Biochemist: The target is a PqqD family protein from Eubacteriales: MHMPNCFYIDGVKSLIFRQEENCYITFDPINLEFIRLNYIGAEILYCISLNMSYDKMVDYFIEKYCIESDIVKKDIIQFLDGYSCNVLIQEKLSELNFNTILGINI

The starting antibody Fv, numbered sequentially along each chain, is: VH: QVQLVQSGAEVKKPGASVKVSCKASGYTFAFFFIHWVRQAPGQRLEWMGDIFPAVGLTGYNQKFKGRVTITRDTSASTAYMELSSLRSEDTAVYYCARDDEVEFDSWGQGTLVTVSS VL: DIVMTQSPLSLPVTPGEPASISCRSRQSDDDDNLDQYLAWYLQKPGQSPQLLIYKGSNRFSGVPDRFSGSGSGTDFTLKISRVEAEDVGVYYCFQPFEIPYTFGGGTKLEIK

This is the structural model for those sequences.
């Protein structure tokens, strides 16, 4: 799956992701600043924008990158726990079955 | 109501520069991309670049990167496109358009730039 | 760059009859998800462009349901089920997926 130059997450106003060289920049509408995301972090958020569930996202990354399931799961959780705008997408994450995973790790 | 009002028509000589303004109203200017698109007579629409006004982030069509500069004045809710080293091929109508996080939902009225010797 | 090719270049239609406009994408390397990005614009005579279809098949607010967008892979279609006089103008497909964003060459719809 190729990444677009720009994407957003439906239902989250002004949460925009724009490609810059080999990374993505997201706009933080609370602090009015851009935050850099590495390509994999941006890809996780793009999967969320496509309404991909946690389990489907894990399968997608295993297949694409040929990585062990437990490593993929750890990387997804670690990214989302550290993503400064995760509070803006909590409802979306709940709908996609991420809740039980994020609540445990924070 | 979202509205984009552009500056008036310009007549320029080859080698000169032109700066077109796009004043936005009816929404929070800082939080939406403004794109610049031109159309030469009888030709297709051509994307030139964009800007995200809150932080001044720009993107350019490589075709124009050496000659186009997109800027903004957030306090005036106005975006600008400046095209330098004008040629007769740059004769076109220049549009600004707002990206509503879906597509270009609102367009300015267009600014005719005529480059003639 | 993604090249967008439209056909036909000119489309004369009798009012009340259907119209179909084709758009084909061509890339230098990989398959893309243009299915969920392709847009269609209408430029009426003497006017700025206006959005008709976004994300492949979604009608923009206020666009009549006689307009529909479809397609996948590299082949996309805009259909008008019953052409009305107000539909005259030039139709452009557009890809906002990869910089530079590109428009098709346009299809001029005319009333016979």
């Amino acid at each position: 799956m190729h990444m677009p130059n720009c994407f957003y997450i439906d239902g989250v106003k002004s949460l925009i992701f724009r490609q810059e060289e080999n990374c993505y920049i997201t706009f933080d509408p609370i602090n009015l600043e851009f935050i850099r995301l590495n390509y994999i972090g941006a890809e996780i958020l793009y999967c969320i924008s496509l309404n991909m569930s946690y389990d489907k996202m894990v399968d997608y990354f295993i297949e694409k990158y040929c990585i062990e399931s437990d490593i993929v799961k750890k990387d997804i959780i670690q990214f989302l726990d550290g993503y400064s705008c995760n509070v803006l997408i909590q409802e979306k994450l709940s709908e996609l079955n991420f809740n039980t995973i994020l609540g445990i790790n924070i | 109501q979202v509205q984009l009002v552009q500056s008036g028509a310009e007549v320029k000589k080859p080698g000169a520069s032109v700066k077109v303004s796009c004043k936005a109203s009816g929404y929070t200017f800082a939080f939406f991309f403004i794109h610049w698109v031109r159309q030469a007579p009888g030709q297709r629409l051509e994307w030139m670049g964009d800007i995200f006004p809150a932080v001044g982030l720009t993107g350019y069509n490589q075709k124009f990167k050496g000659r186009v500069t997109i800027t903004r004045d957030t306090s005036a809710s106005t975006a600008y496109m400046e095209l330098s080293s004008l040629r007769s091929e740059d004769t076109a109508v220049y549009y600004c358009a707002r990206d509503d996080e879906v597509e270009f939902d609102s367009w300015g009225q267009g600014t005719l730039v005529t480059v003639s010797s | 760059d993604i090249v967008m090719t439209q056909s036909p270049l000119s489309l004369p239609v009798t009012p009340g009859e259907p119209a179909s406009i084709s758009c084909r994408s061509r890339q230098s390397d990989d398959d893309d998800n243009l299915d969920q990005y392709l847009a269609w614009y209408l430029q009426k005579p003497g006017q700025s462009p206006q959005l008709l279809i976004y994300k492949g098949s979604n009608r923009f607010s206020g666009v009549p349901d006689r307009f529909s967008g479809s397609g996948s892979g590299t082949d996309f279609t805009l259909k008008i089920s019953r052409v009305e006089a107000e539909d005259v103008g030039v139709y452009y497909c557009f890809q906002p997926f990869e910089i530079p964003y590109t428009f098709g060459g346009g299809t001029k719809l005319e009333i016979k």

Structural biologist: All the structures and outcomes here are computed predictions, unverified by experiment.

Biochemist: Is heavy-chain F33→L/L57→M/E101→G likely to make the antibody stickier toward the target?

Structural biologist: No, likely far less sticky. In the parent, heavy-chain F33 lies against target I16 and R18, heavy-chain L57 against target R18 and F34, and heavy-chain E101 against target Y8 and S14. The variant cannot be placed reliably. Losing an aromatic ring and a whole side chain may leave too little packing.

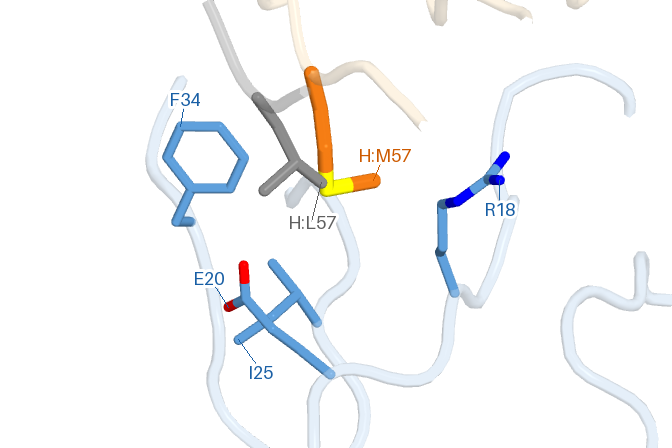
Heavy-chain L57→M near target R18, E20, I25 and F34, with the old side chain gray, the new one orange and target residues blue. Each close-up shows one of several predicted models, with close polar atoms joined by dashes; only those that persist from model to model count as bonds in the text.

Biochemist: Is the design with heavy-chain L57→G and light-chain D32→S/Y37→R a poorer binder than the parent?

Structural biologist: Yes, it is predicted to be much poorer, with no dependable docking. Glycine removes the leucine's packing, and arginine replaces a ring that rests on target P4 and hydrogen-bonds to target Y46. Either could matter more than light-chain D32, which only grazes target H2.

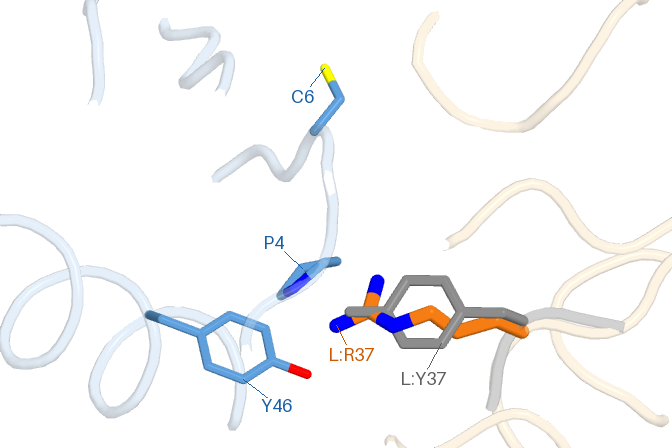
Light-chain Y37→R, laid onto the parent's pose, with target P4, C6 and Y46.

Biochemist: What consequence does heavy-chain L57→Y/E101→A have for binding?

Structural biologist: Predicted binding becomes much weaker, and the new contacts are uncertain. Tyrosine may fit poorly where leucine meets target R18 and F34, or alanine may be too short to cover target Y8.

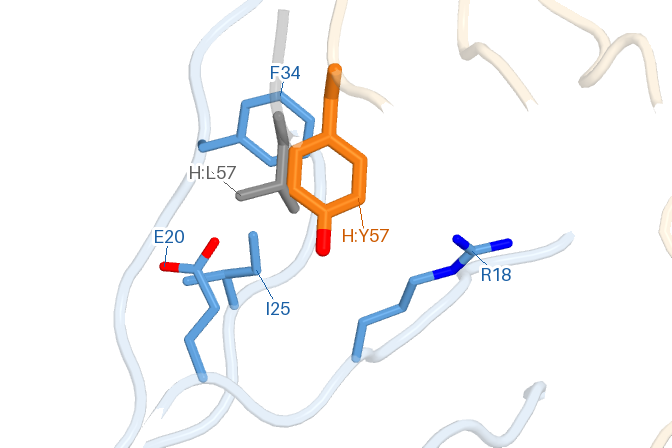
Heavy-chain L57→Y with target R18, E20, I25 and F34.

Biochemist: Is heavy-chain F32→Y with light-chain I99→V/Y101→K an upgrade?

Structural biologist: No, it's a large predicted downgrade, without a trustworthy pose. Heavy-chain F32 has no consistent contact, but light-chain I99 and Y101 both press against target N5, the tyrosine also hydrogen-bonding to it. A shorter side chain and a flexible, charged one probably hold that asparagine less well.

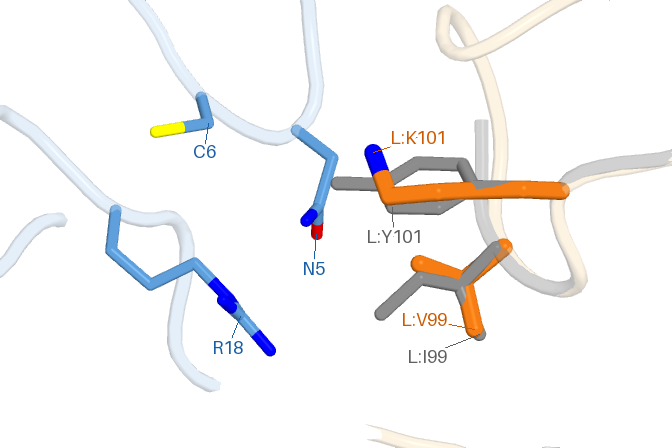
Light-chain I99→V/Y101→K, laid onto the parent's pose, with target N5, C6 and R18.

Biochemist: Would heavy-chain V55→I/E101→P with light-chain D31→E make it stickier?

Structural biologist: No, it's likely about unchanged, so the parent stays. Isoleucine keeps the contact with target F34, and proline meets target Y8 and I16 instead of Y8 and S14. Heavy-chain V102 now reaches target Y8, and the new glutamate sits more fully against target H2. However, light-chain Y37 loses its hydrogen bond to target Y46, and light-chain Y101 its packing against target N5. The gains and losses seem to cancel.

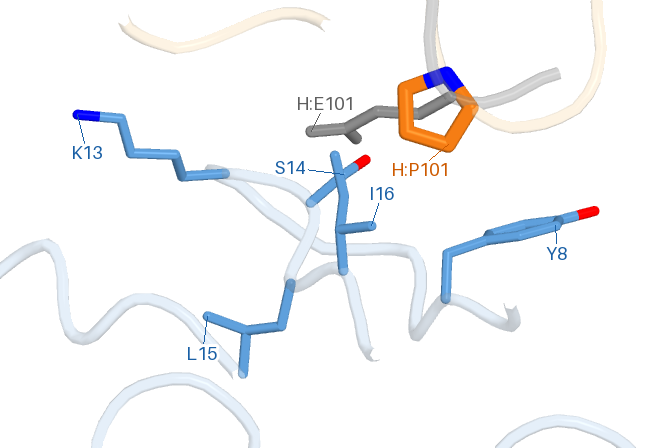
Heavy-chain E101→P with target Y8, K13, S14, L15 and I16.

Biochemist: Is the heavy-chain V55→A/E101→D variant a poorer binder?

Structural biologist: Yes, it's predicted to be poorer, and its placement is unclear. Both side chains shrink, so alanine may fall short of target F34, while aspartate keeps the negative charge with less carbon to lay against target Y8.

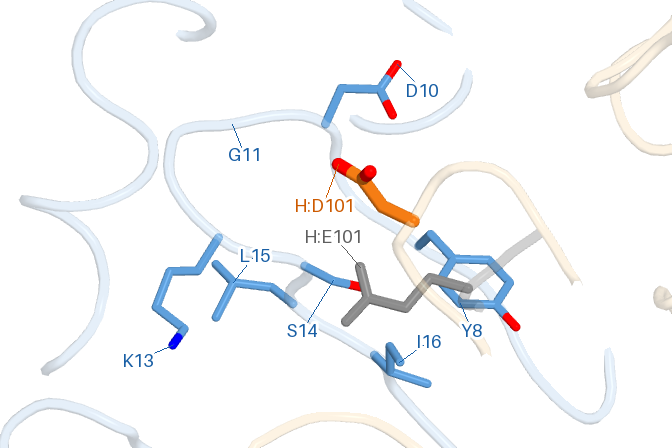
Heavy-chain E101→D with target Y8, D10, S14 and nearby residues.

Biochemist: What does heavy-chain V102→W with light-chain E98→G do to binding?

Structural biologist: Binding is expected to weaken, and no convincing complex emerges. The old contacts don't explain it: the valine has no lasting contact, and the glutamate only brushes target N5. Tryptophan's bulk or glycine's flexibility might disturb the CDR3 loops.

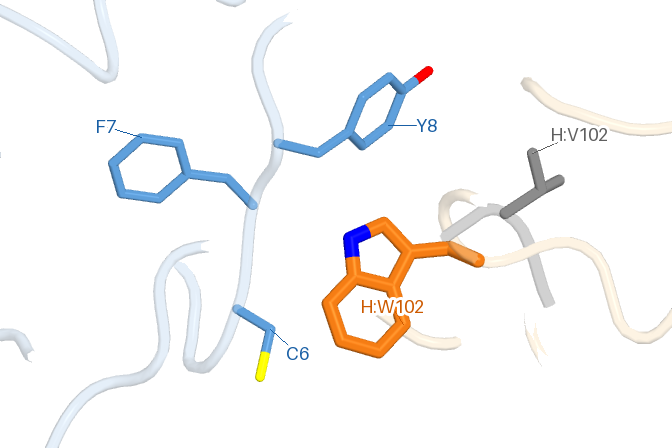
Heavy-chain V102→W with target C6, F7 and Y8.

Biochemist: Is heavy-chain F52→Q/L57→Y/E101→D an upgrade over the parent?

Structural biologist: No, it's a steep predicted downgrade, with the docking unresolved. Heavy-chain F52 covers target I16 and F27, a greasy patch that polar glutamine should suit less well. The other substitutions have each appeared in a weaker design already, so I can't single one out.

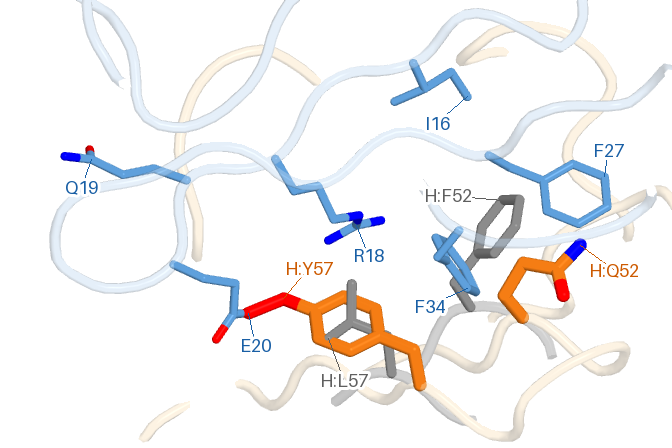
Heavy-chain F52→Q/L57→Y with target I16, R18, Q19, E20, F27 and F34.

Biochemist: Is heavy-chain L57→F with light-chain Y37→Q/I99→Y likely to add stickiness?

Structural biologist: No, it's likely far less sticky, and its pose is unreliable. Glutamine gives up the ring against target P4, while larger aromatics replace the aliphatic side chains beside target R18, F34 and N5. Lost packing and crowding are both plausible.

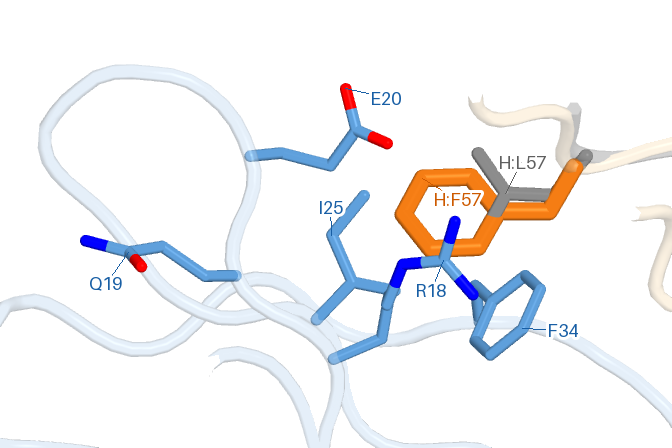
Heavy-chain L57→F, laid onto the parent's pose, with target R18, Q19, E20, I25 and F34.

Biochemist: Does heavy-chain L57→N/E101→G with light-chain Y101→P give a poorer binder?

Structural biologist: Yes, a far poorer one in the predictions, which settle on no clear arrangement. Asparagine puts a polar group by target F34, glycine offers target Y8 no side chain, and proline cannot supply the tyrosine's hydrogen bond to target N5. Any of these could contribute.

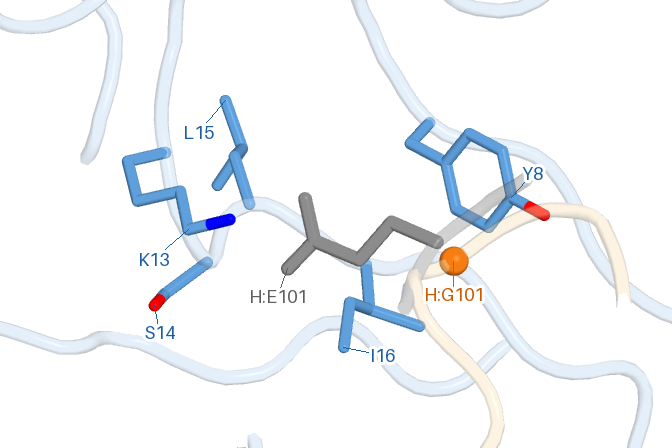
Heavy-chain E101→G, laid onto the parent's pose, with target Y8, K13, S14, L15 and I16.

Biochemist: What follows for binding from heavy-chain F31→D/L57→M with light-chain D31→Y?

Structural biologist: Predicted binding becomes stronger, and this design is the new parent. Methionine, flexible and unbranched, keeps the leucine's contacts with target R18 and F34, so it probably wasn't the main trouble in the first design. Heavy-chain position 31 lets go of target F27 and L32, and heavy-chain F52 and A54 also leave target F27. The new tyrosine only skims target H2, as the aspartate did, but light-chain D30 and N33 gain backbone-mediated hydrogen bonds with that residue. A better-seated CDR-L1 may outweigh the lost packing, though no single substitution can be credited.

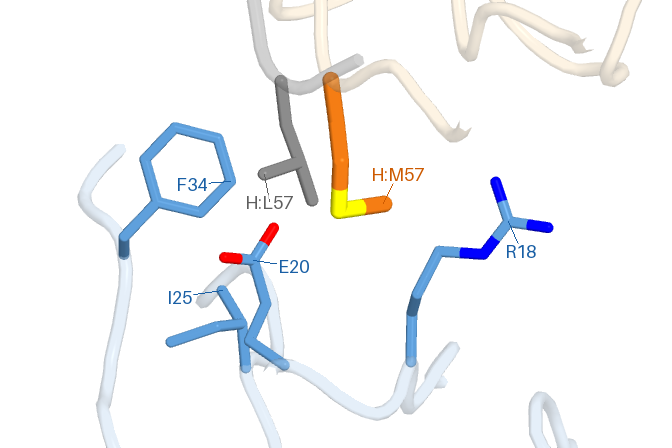
Heavy-chain L57→M with target R18, E20, I25 and F34.

Biochemist: Is heavy-chain E101→P with light-chain N33→D an upgrade on this parent?

Structural biologist: No, it's a major predicted downgrade, with no credible docking. Here heavy-chain E101 touches target Y8 and hydrogen-bonds to target S14, though it sits near the like charge of target D10. Light-chain N33 hydrogen-bonds to the backbone of target H2, and aspartate lacks its amide donor. Proline was tolerated earlier, which casts suspicion on the aspartate, but the surrounding sequence differed then.

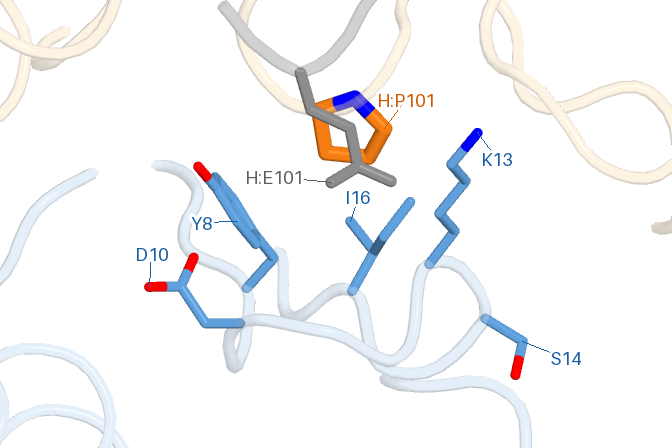
Heavy-chain E101→P with target Y8, D10, K13, S14 and I16.

Biochemist: Is heavy-chain A54→L/T58→I/E103→S likely to make it stickier?

Structural biologist: Yes, likely stickier, and it becomes the parent. The contacts don't show why. Heavy-chain positions 54 and 103 have no persistent contact before or after, position 58 still just grazes target R18, and heavy-chain M57 even loses target F34. An indirect effect on loop shape or charge is possible.

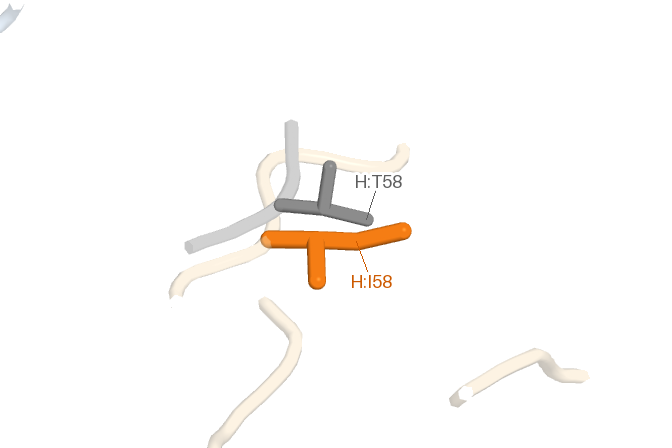
Close-up of heavy-chain T58→I, with no target residue near enough to be drawn.

Biochemist: Is the design with heavy-chain V55→F/D99→N and light-chain Y37→A a poorer binder?

Structural biologist: Yes, it's predicted to be poorer. Phenylalanine keeps the valine's contacts with target F27 and F34, and asparagine stays at the fringe of target Y8. Alanine, though, loses both target P4 and the hydrogen bond to target Y46, making it my main suspect. Heavy-chain M57 also slips off target R18, and light-chain N33 loses its hydrogen bond to target H2.

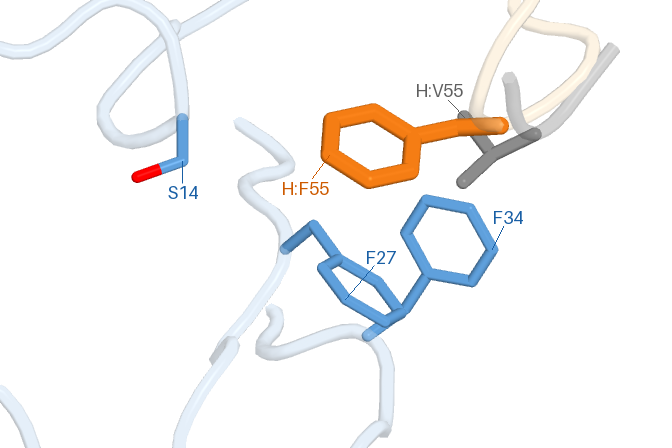
Heavy-chain V55→F with target S14, F27 and F34.

Biochemist: How does light-chain Y37→P/I99→L affect binding?

Structural biologist: Computed binding becomes weaker, and the pose shifts. Proline loses target P4 and Y46, and leucine meets target R18 instead of N5. Heavy-chain F52, L54 and V55 pick up target Y8, K13 and S14, respectively. Meanwhile heavy-chain V55 leaves target F34, light-chain F97 leaves target M3, and light-chain N33's hydrogen bond to target H2 breaks. The original pair may help hold the target's N-terminal segment in register.

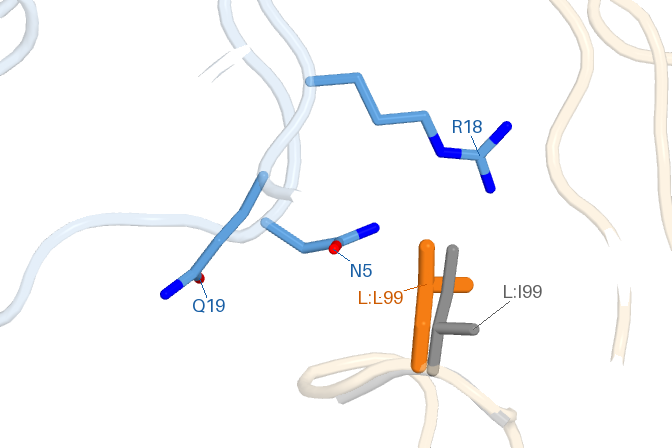
Light-chain I99→L, with the parent laid onto the new pose, and target N5, R18 and Q19.

Biochemist: Is heavy-chain D50→H/V55→P with light-chain D30→L an upgrade?

Structural biologist: No, it's a large predicted downgrade, and the complex is poorly defined. Histidine removes the negative charge that forms a salt bridge with target R18. Proline may also bend the loop facing target F27 and F34, and leucine replaces a polar neighbor of target H2.

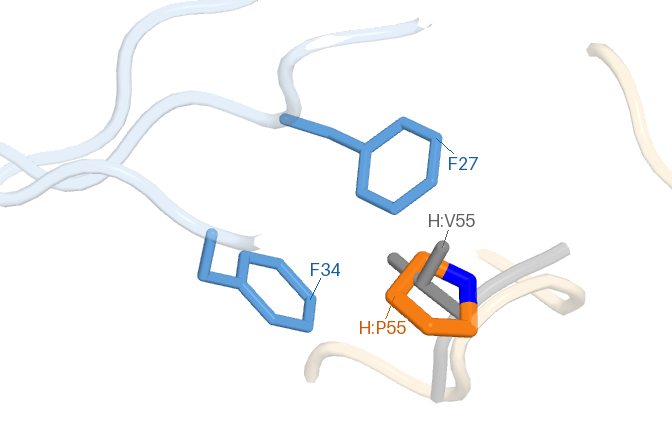
Heavy-chain V55→P, laid onto the parent's pose, with target F27 and F34.

Biochemist: Is heavy-chain E101→R with light-chain E98→Q likely to make it stickier?

Structural biologist: Yes, likely stickier, and both substitutions are kept. Arginine retains the glutamate's packing against target Y8 and adds a salt bridge to target D10 and a hydrogen bond to target S14, so a likely repulsion becomes an attraction. Glutamine, whose amide can donate a hydrogen bond, engages the backbone of target M3, where the glutamate merely brushed target N5. Either or both could account for the gain.

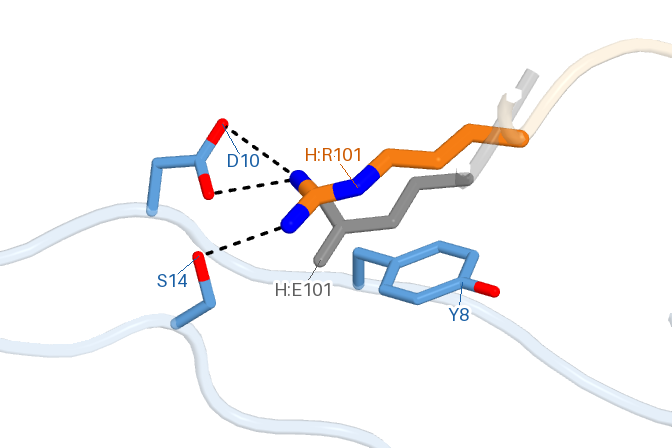
Heavy-chain E101→R with target Y8, D10 and S14.

Biochemist: Which design is best overall?

Structural biologist: That one, carrying heavy-chain F31→D/A54→L/L57→M/T58→I/E101→R/E103→S and light-chain D31→Y/E98→Q. It is predicted to bind far better than the start, with moderate confidence in its interface. Its sequence is: VH: QVQLVQSGAEVKKPGASVKVSCKASGYTFADFFIHWVRQAPGQRLEWMGDIFPLVGMIGYNQKFKGRVTITRDTSASTAYMELSSLRSEDTAVYYCARDDRVSFDSWGQGTLVTVSS VL: DIVMTQSPLSLPVTPGEPASISCRSRQSDDYDNLDQYLAWYLQKPGQSPQLLIYKGSNRFSGVPDRFSGSGSGTDFTLKISRVEAEDVGVYYCFQPFQIPYTFGGGTKLEIK

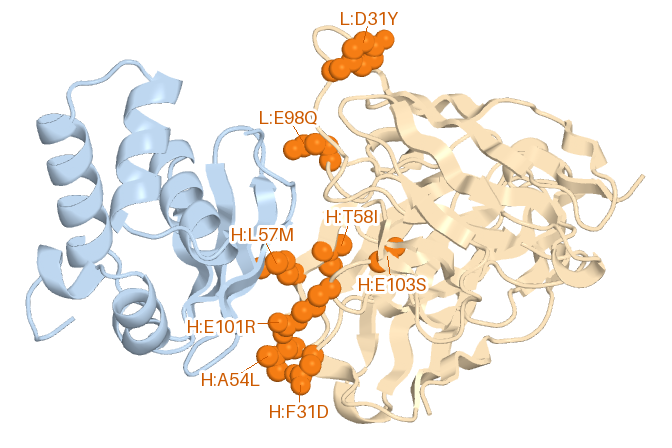
The whole final complex, with the target pale blue, the antibody pale orange and side chains that differ from the start as orange spheres.

Biochemist: So what does this target want from a binder?

Structural biologist: Along the target's strands, the predictions favor hydrophobic packing and complementary charges. Aromatic heavy-chain F33 covers target C6, Y8, I16 and R18, with heavy-chain F52 also on target I16. Aliphatic heavy-chain V55 meets target F27 and F34, and flexible heavy-chain M57 lies along target R18. Acidic heavy-chain D50 pairs with target R18, and basic heavy-chain R101 with target D10.

At the target's N-terminal segment, they favor rings and hydrogen-bonding groups on the light chain. Light-chain F97 lies over target H2, M3 and P4 and pairs backbones with target N5. Light-chain Y37 holds target P4 and Y46, and light-chain Y101 hydrogen-bonds to target N5 and R18. Light-chain I99 supports target N5, while polar light-chain D32 and Q98 engage target H2 and M3.

They disfavor replacing the contacting aromatics or heavy-chain D50, putting glycine, alanine or aspartate at heavy-chain 101, and putting aromatics, glycine or asparagine at heavy-chain 57. Every substitution came with others, so these preferences are inferred from combinations.